Engineer: The target is an anti-sigma factor antagonist from Rhodospirillales.

Target sequence: MNYKTEIADGTTTVEVTGRFTFGDHSSFRKLIEEVRGHDSSTLVLNIAGVDFIDSAGLGMLLLARDEGEKTNTTVVLRGAQGQVKRMLEVARFDTLFKLED

Starting minibinder: SREREEFIKEVLRVAVKTPEALMSVLFAVFPEEGLRKFMEYLVDSGKVKTAEELYNALKGIAEGSGDPELQLVFELLKEVLEEQRQ

The two are predicted to dock like this:
Amino acid sequence: MNYKTEIADGTTTVEVTGRFTFGDHSSFRKLIEEVRGHDSSTLVLNIAGVDFIDSAGLGMLLLARDEGEKTNTTVVLRGAQGQVKRMLEVARFDTLFKLED
Amino acid sequence: SREREEFIKEVLRVAVKTPEALMSVLFAVFPEEGLRKFMEYLVDSGKVKTAEELYNALKGIAEGSGDPELQLVFELLKEVLEEQRQ
């Protein structure tokens, strides 16, 4: 996976692209460390550019949610499409996250 | 691998905070519809109120399944729940 980060008005927006699988866990930890340093009240994970996610990827999203809870940061998932949207629906992530189009 | 098992445990430590989170993780790993429907029933009806209760309801199914991945995840889940009690 690749990502880039923007910060504005108490919101960190991370644009994620490519695949989100177990092989990406090291890059994901770096993303979380970077975001933690921003002290934003909202983290938006824009996953519109993600074309595949597996159970490890979903687990990483859950770790991000937990980190947000520890730092009073609301985690929002934005733009899920195709297989990614189906995986979020299968896992009932609407019960765990705020989902946006 | 050991790295993958440690990652799974890290996710499970978060997932066991609520039955909904644990169910979501289990849905992602075990796509069998019968098991998913059973988990939904237990959690949505309120018969299971904690992740440990969900684990206890499902552990026999996992042990008897013959599915090595399901068995591994439930073994690691047992370890995580034991850690939480200490």

Analyst: All structures and binding changes here are computed, not measured.

Engineer: The binder's V14 rests against the target's L62, L63 and D66, and its V29 grazes S55. Would V14->A with V29->Y tighten or loosen the grip?

Analyst: Tighten it, by prediction, so this candidate becomes the baseline. A14 gives up L63, while Y29 settles against S55. Binder F7 also picks up target H25, and binder R36 reaches V90. The tyrosine's longer reach may help, but neither substitution is tested alone.

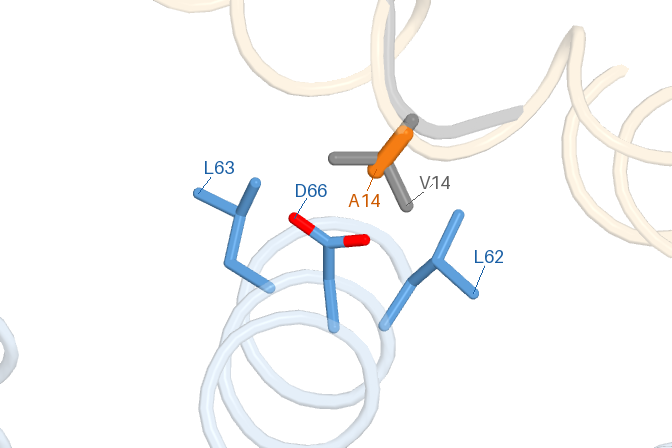
V14->A beside target L62, L63 and D66, with the old side chain gray, the new one orange and target residues blue. Each close-up shows one of several predicted models, with close polar atoms joined by dashes; the text goes by what most predictions agree on, which may be fewer bonds.

Engineer: Binder S24 hydrogen-bonds to the target's A91 backbone and touches F93, F27 lies along the V90 to R92 stretch, and D44 forms a salt bridge with R92. Is binding worse or better with S24->D, F27->R and D44->L?

Analyst: Far worse, as modelled. No reliable bound arrangement emerges, so the cause is uncertain. Putting a positive charge near target R92 while removing an acidic partner is one plausible problem.

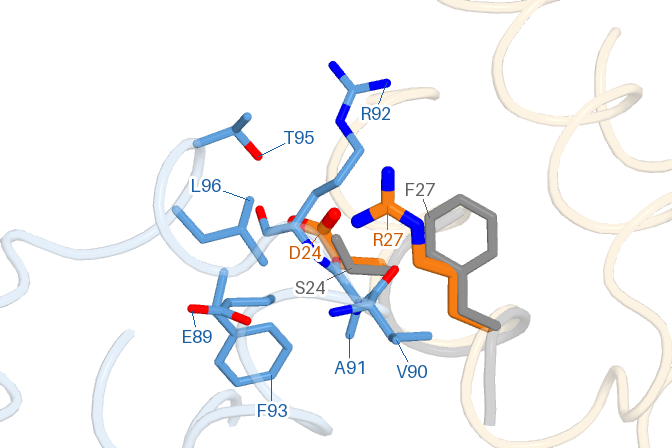
S24->D and F27->R laid onto the baseline's pose, near target V90, A91, R92 and F93.

Engineer: V11, in the binder's first helix, sits against target G59 and L63. Is the V11->H variant predicted to be the better binder?

Analyst: No, predicted much worse, and it cannot be placed with confidence. Histidine is probably too bulky and polar for this close, nonpolar fit.

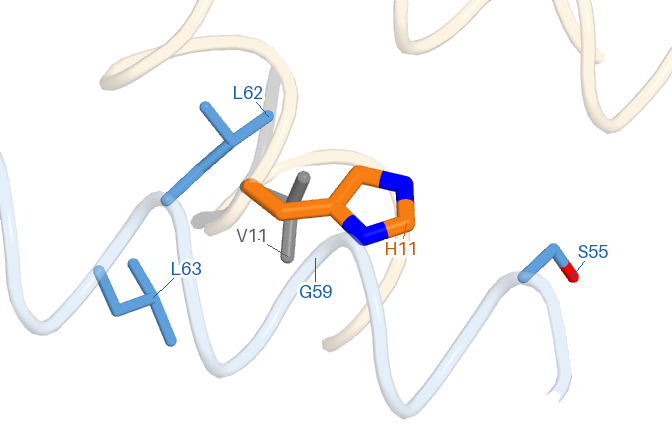
V11->H with target S55, G59, L62 and L63.

Engineer: Binder F7 contacts target F22, H25, A56 and M60, E20 brushes L96, and E40 pairs with R92. Would F7->I, E20->W and E40->Y strengthen or weaken the hold?

Analyst: Weaken it sharply, the prediction says, leaving no trustworthy pose. Losing the aromatic ring, losing the salt bridge or adding tryptophan's bulk could each contribute.

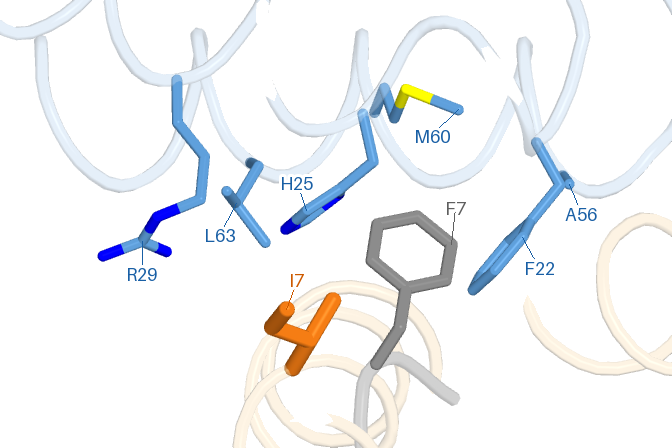
F7->I among target F22, H25, A56 and M60.

Engineer: M23, in the binder's second helix, only just reaches target R92. Is binding worse or better with M23->E?

Analyst: Neither; predicted binding is about unchanged, so M23 stays. E23 forms a salt bridge with R92, binder S24 reaches L96, and Y29 hydrogen-bonds to S55. The cost of stripping water from the charges may cancel the gain.

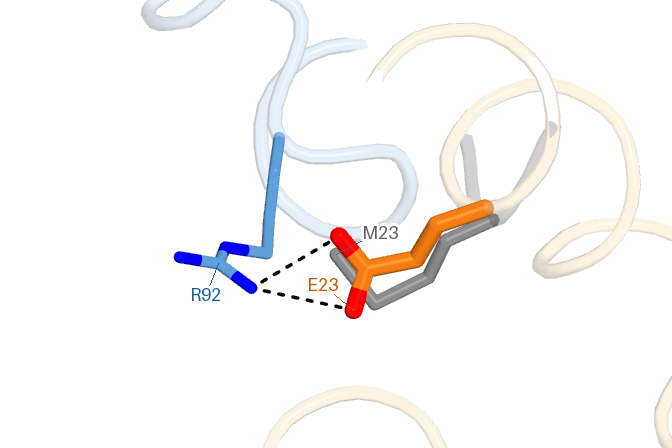
M23->E next to target R92.

Engineer: Binder V25 makes only glancing contact with target L62. Is the V25->Y variant predicted to bind better?

Analyst: Yes, predicted better, and Y25 joins the baseline. It lies against target G59 and L62, while binder A14 loses L62 and Y29 gains a hydrogen bond to S55. Glycine has no side chain, so the ring likely fills space over G59 that valine leaves empty.

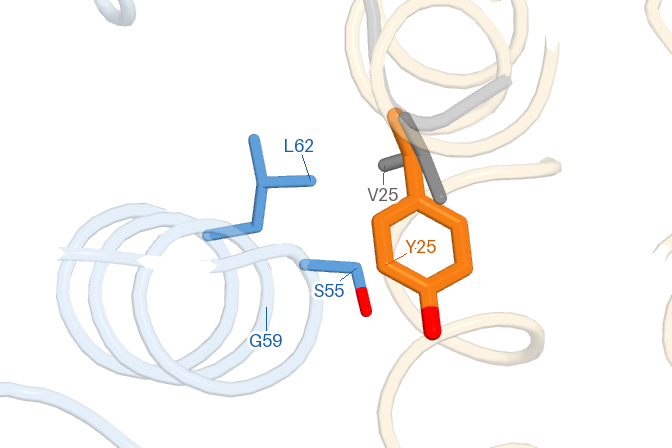
V25->Y with target S55, G59 and L62.

Engineer: Binder F7 still spans target F22, H25, A56 and M60, and S24 holds the A91 backbone beside F93. Would F7->V with S24->V tighten or loosen the grip?

Analyst: Loosen it greatly, in the prediction. V7 keeps only F22 and H25. V24 touches F93 and L96 but has no hydroxyl to bond with A91. The hydrogen bonds from binder E3 to H25 and Y29 to S55 also go, as does M23's contact with R92. Either substitution could be costly.

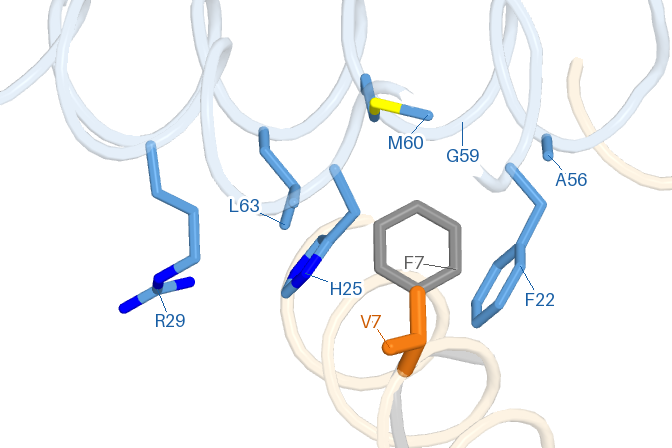
F7->V near target F22, H25, A56 and M60.

Engineer: Binder A14 touches target D66, and K17 forms a salt bridge with that same aspartate. Is binding worse or better with A14->S and K17->Q?

Analyst: Worse, as computed. S14 still touches D66, but neutral Q17 has no lasting contact. The missing charge pair is the likelier cause, though serine may share the blame.

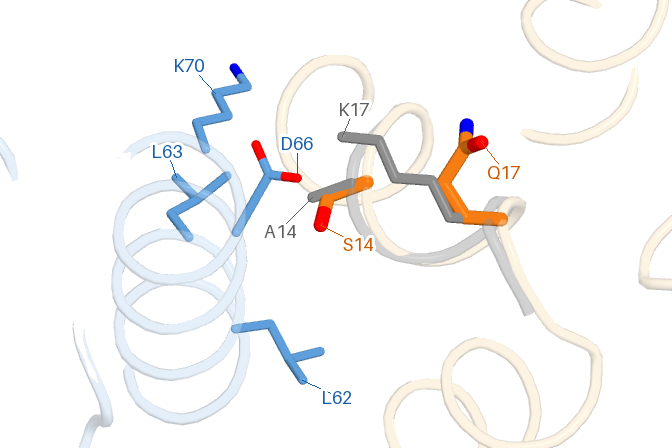
A14->S and K17->Q with target L62, L63, D66 and K70.

Engineer: Binder E3 and R4 both lean on target F22, and E3 hydrogen-bonds to H25. Is the variant with E3->W and R4->I predicted to be the better binder?

Analyst: No, predicted worse. I4 keeps F22, but W3 hardly reaches it and makes no bond to H25. The pair seems to surrender a polar contact without gaining useful packing.

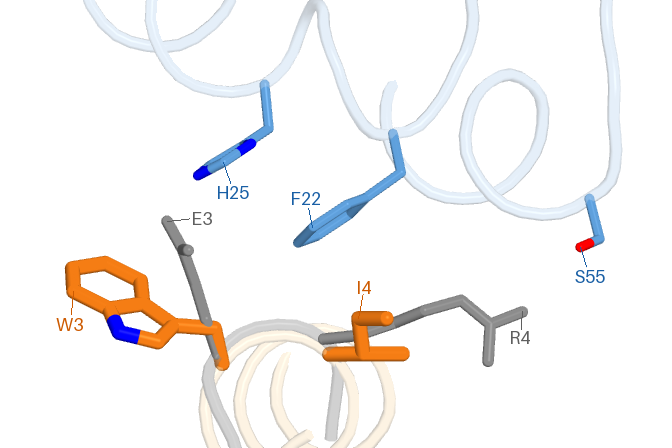
E3->W and R4->I with target F22, H25 and S55.

Engineer: Back to the binder's ring against target F22, H25, A56 and M60. Would F7->V alone tighten or loosen the grip?

Analyst: Loosen it, by a large predicted margin. V7 again loses A56 and M60. Elsewhere, binder M23 leaves R92, and K17 presses against D66 while nearing the target's like-charged K70. This substitution is damaging by itself, probably because valine is too short to span the hydrophobic patch.

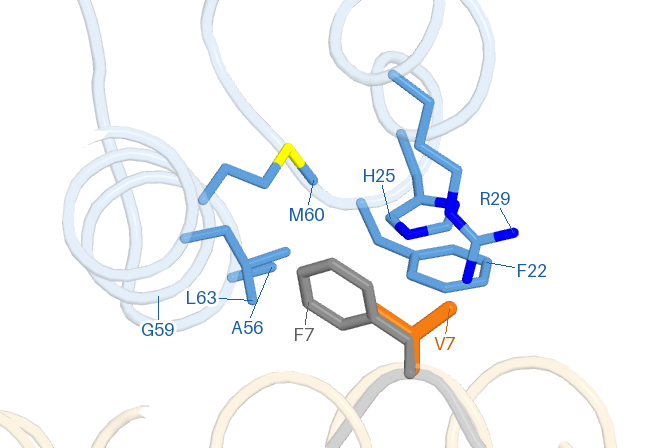
F7->V with target F22, H25, A56 and M60.

Engineer: Binder F27 rests on target A91 and R92, Y29 touches and hydrogen-bonds to S55, and E69 has no steady contact. Is binding worse or better with F27->I, Y29->L and E69->F?

Analyst: Better, by prediction, and all three enter the baseline. I27 contacts V90 and A91, L29 stays on S55 without the hydrogen bond, and F69 finds no stable partner. Binder V11 gains L62 and A28 gains L58, while R36 loses V90. Smaller side chains may let the second helix seat more closely, but no single substitution can take the credit.

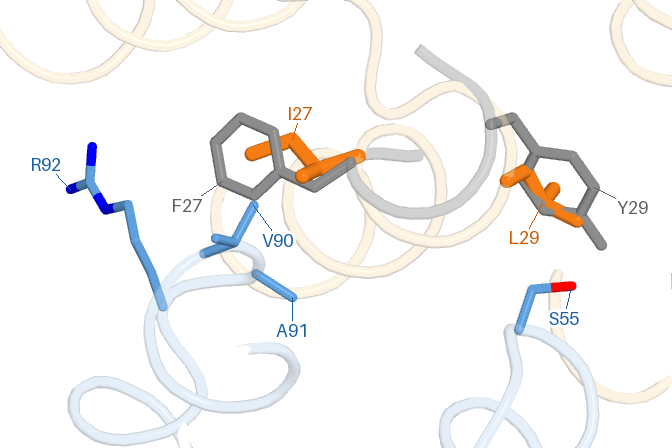
F27->I and Y29->L with target S55, V90, A91 and R92.

Engineer: Binder A14 touches only target D66, while G34 and K78 have no consistent contacts. Is the variant with A14->V, G34->D and K78->E predicted to bind better?

Analyst: No, predicted comparable, so the baseline stands. V14 regains L62 and L63, and neither new acid engages the target. The extra contacts bring no evident benefit.

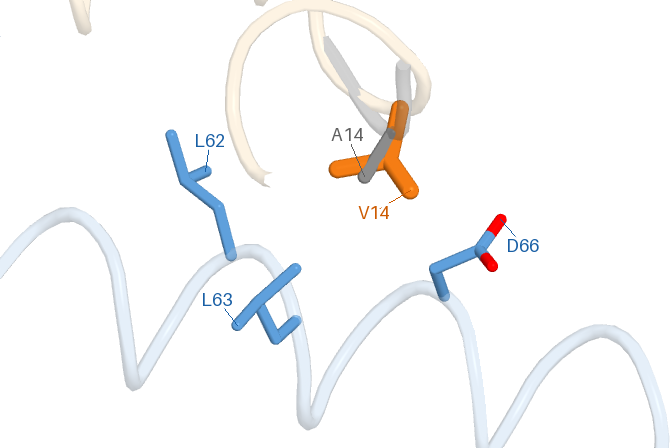
A14->V beside target L62, L63 and D66.

Engineer: Binder A14 again starts on target D66, Y25 covers G59 and L62, and Q84 has no regular partner. Would A14->V, Y25->F and Q84->L tighten or loosen the grip?

Analyst: Neither, the prediction suggests, and none is kept. V14 again adds L62 and L63, F25 preserves the tyrosine's contacts, and L84 stays unengaged. That points to the ring, more than the hydroxyl, as the useful part of Y25.

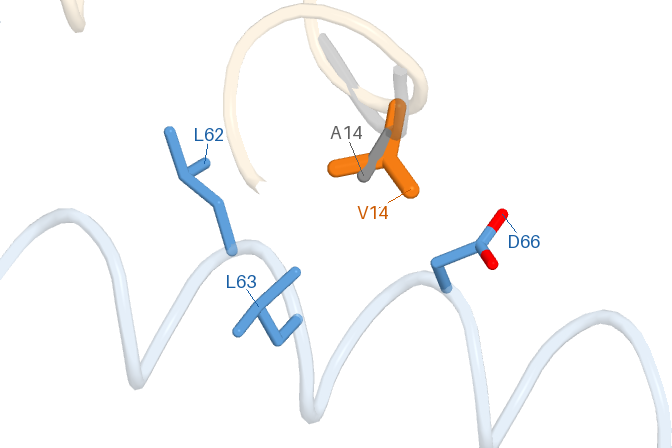
A14->V with target L62, L63 and D66.

Engineer: Binder E10 forms a salt bridge with target R29 and lies against L63. Is binding worse or better with E10->Y?

Analyst: Neither; it is modelled as about the same, and E10 stays. Y10 keeps L63 without the salt bridge. That charge pair may be worth little, or the ring may compensate for it.

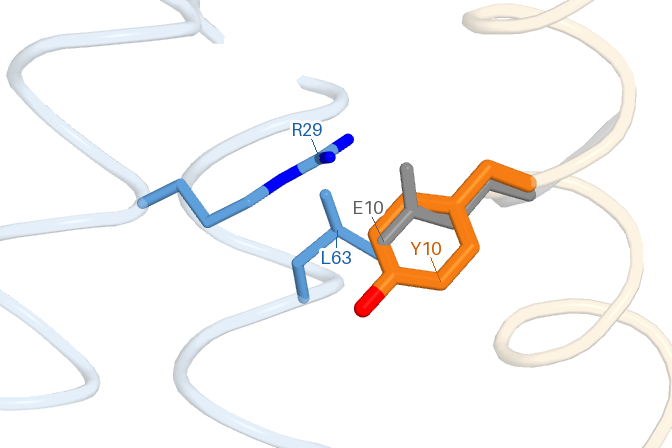
E10->Y with target R29 and L63.

Engineer: Neither L12, in the binder's first helix, nor T18, in the following loop, steadily touches the target. Is the variant with L12->F and T18->S predicted to be the better binder?

Analyst: No, predicted comparable, and neither is carried forward. F12 and S18 also lack lasting target contacts, which probably explains it.

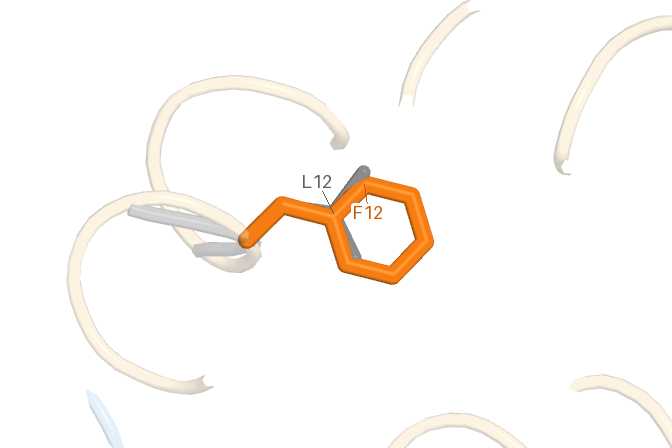
L12->F, with no target residue close enough to draw.

Engineer: Binder S24 bonds to the target's A91 backbone and touches F93, while L29 sits on S55. Would S24->P with L29->G tighten or loosen the grip?

Analyst: Loosen it severely, as computed. P24 touches A91 and F93 without the hydrogen bond, and G29 scarcely meets S55. Binder V11 and Y25 lose L62 and I27 loses V90, although Y25 gains S55 and E40 forms a salt bridge with R92. Proline and glycine both tend to destabilize helices, so the second helix may suffer too.

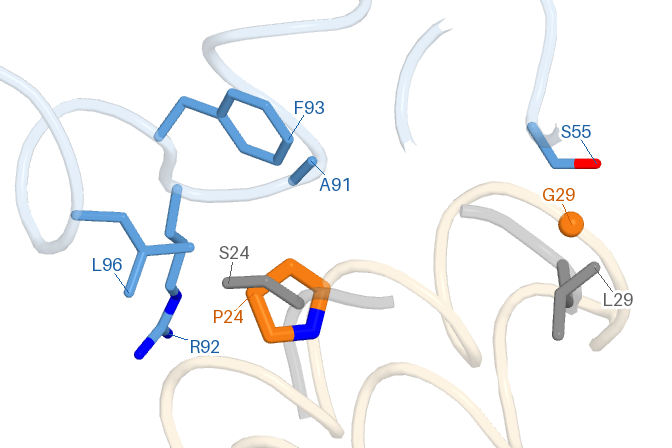
S24->P and L29->G with target S55, A91, R92 and F93.

Engineer: Which candidate is best overall?

Analyst: The one carrying V14->A, V25->Y, F27->I, V29->L and E69->F relative to the start. It is predicted to bind far better than the starting design, with a confidently modelled interface.

Its sequence: SREREEFIKEVLRAAVKTPEALMSYLIALFPEEGLRKFMEYLVDSGKVKTAEELYNALKGIAEGSGDPFLQLVFELLKEVLEEQRQ

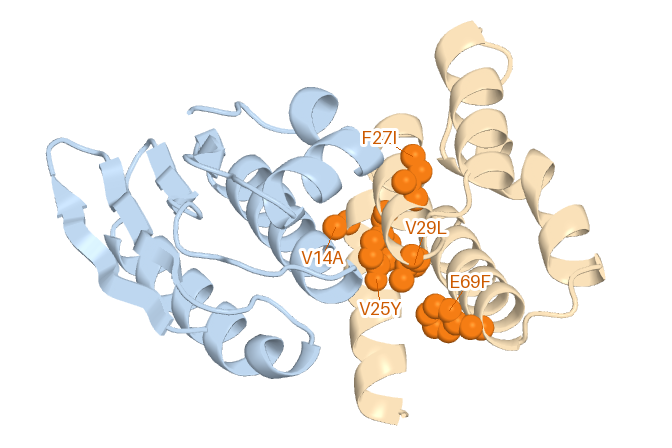
The final complex, with the target pale blue, the binder pale orange and side chains that differ from the start as orange spheres.

Engineer: What does this target want from a binder?

Analyst: On the binder's first helix, the predictions favor an aromatic F7 spanning target F22, A56 and M60, and a compact, nonpolar V11 against G59, L62 and L63. They also appear to favor polar partners at either end, E3 for target H25 and K17 for D66. Position 14 accepts alanine or valine, and position 10 glutamate or tyrosine.

On the second helix, they favor an aromatic ring at 25 over target G59 and L62. Combined substitutions give less direct support for S24 bonding to the A91 backbone, aliphatic side chains at 27 and 29 facing V90 and S55, and the third helix's acidic D44 paired with R92.

The predictions argue most clearly against shrinking binder F7 or putting histidine at 11. They also caution against combinations that place charges at 24 and 27, or proline and glycine in the second helix.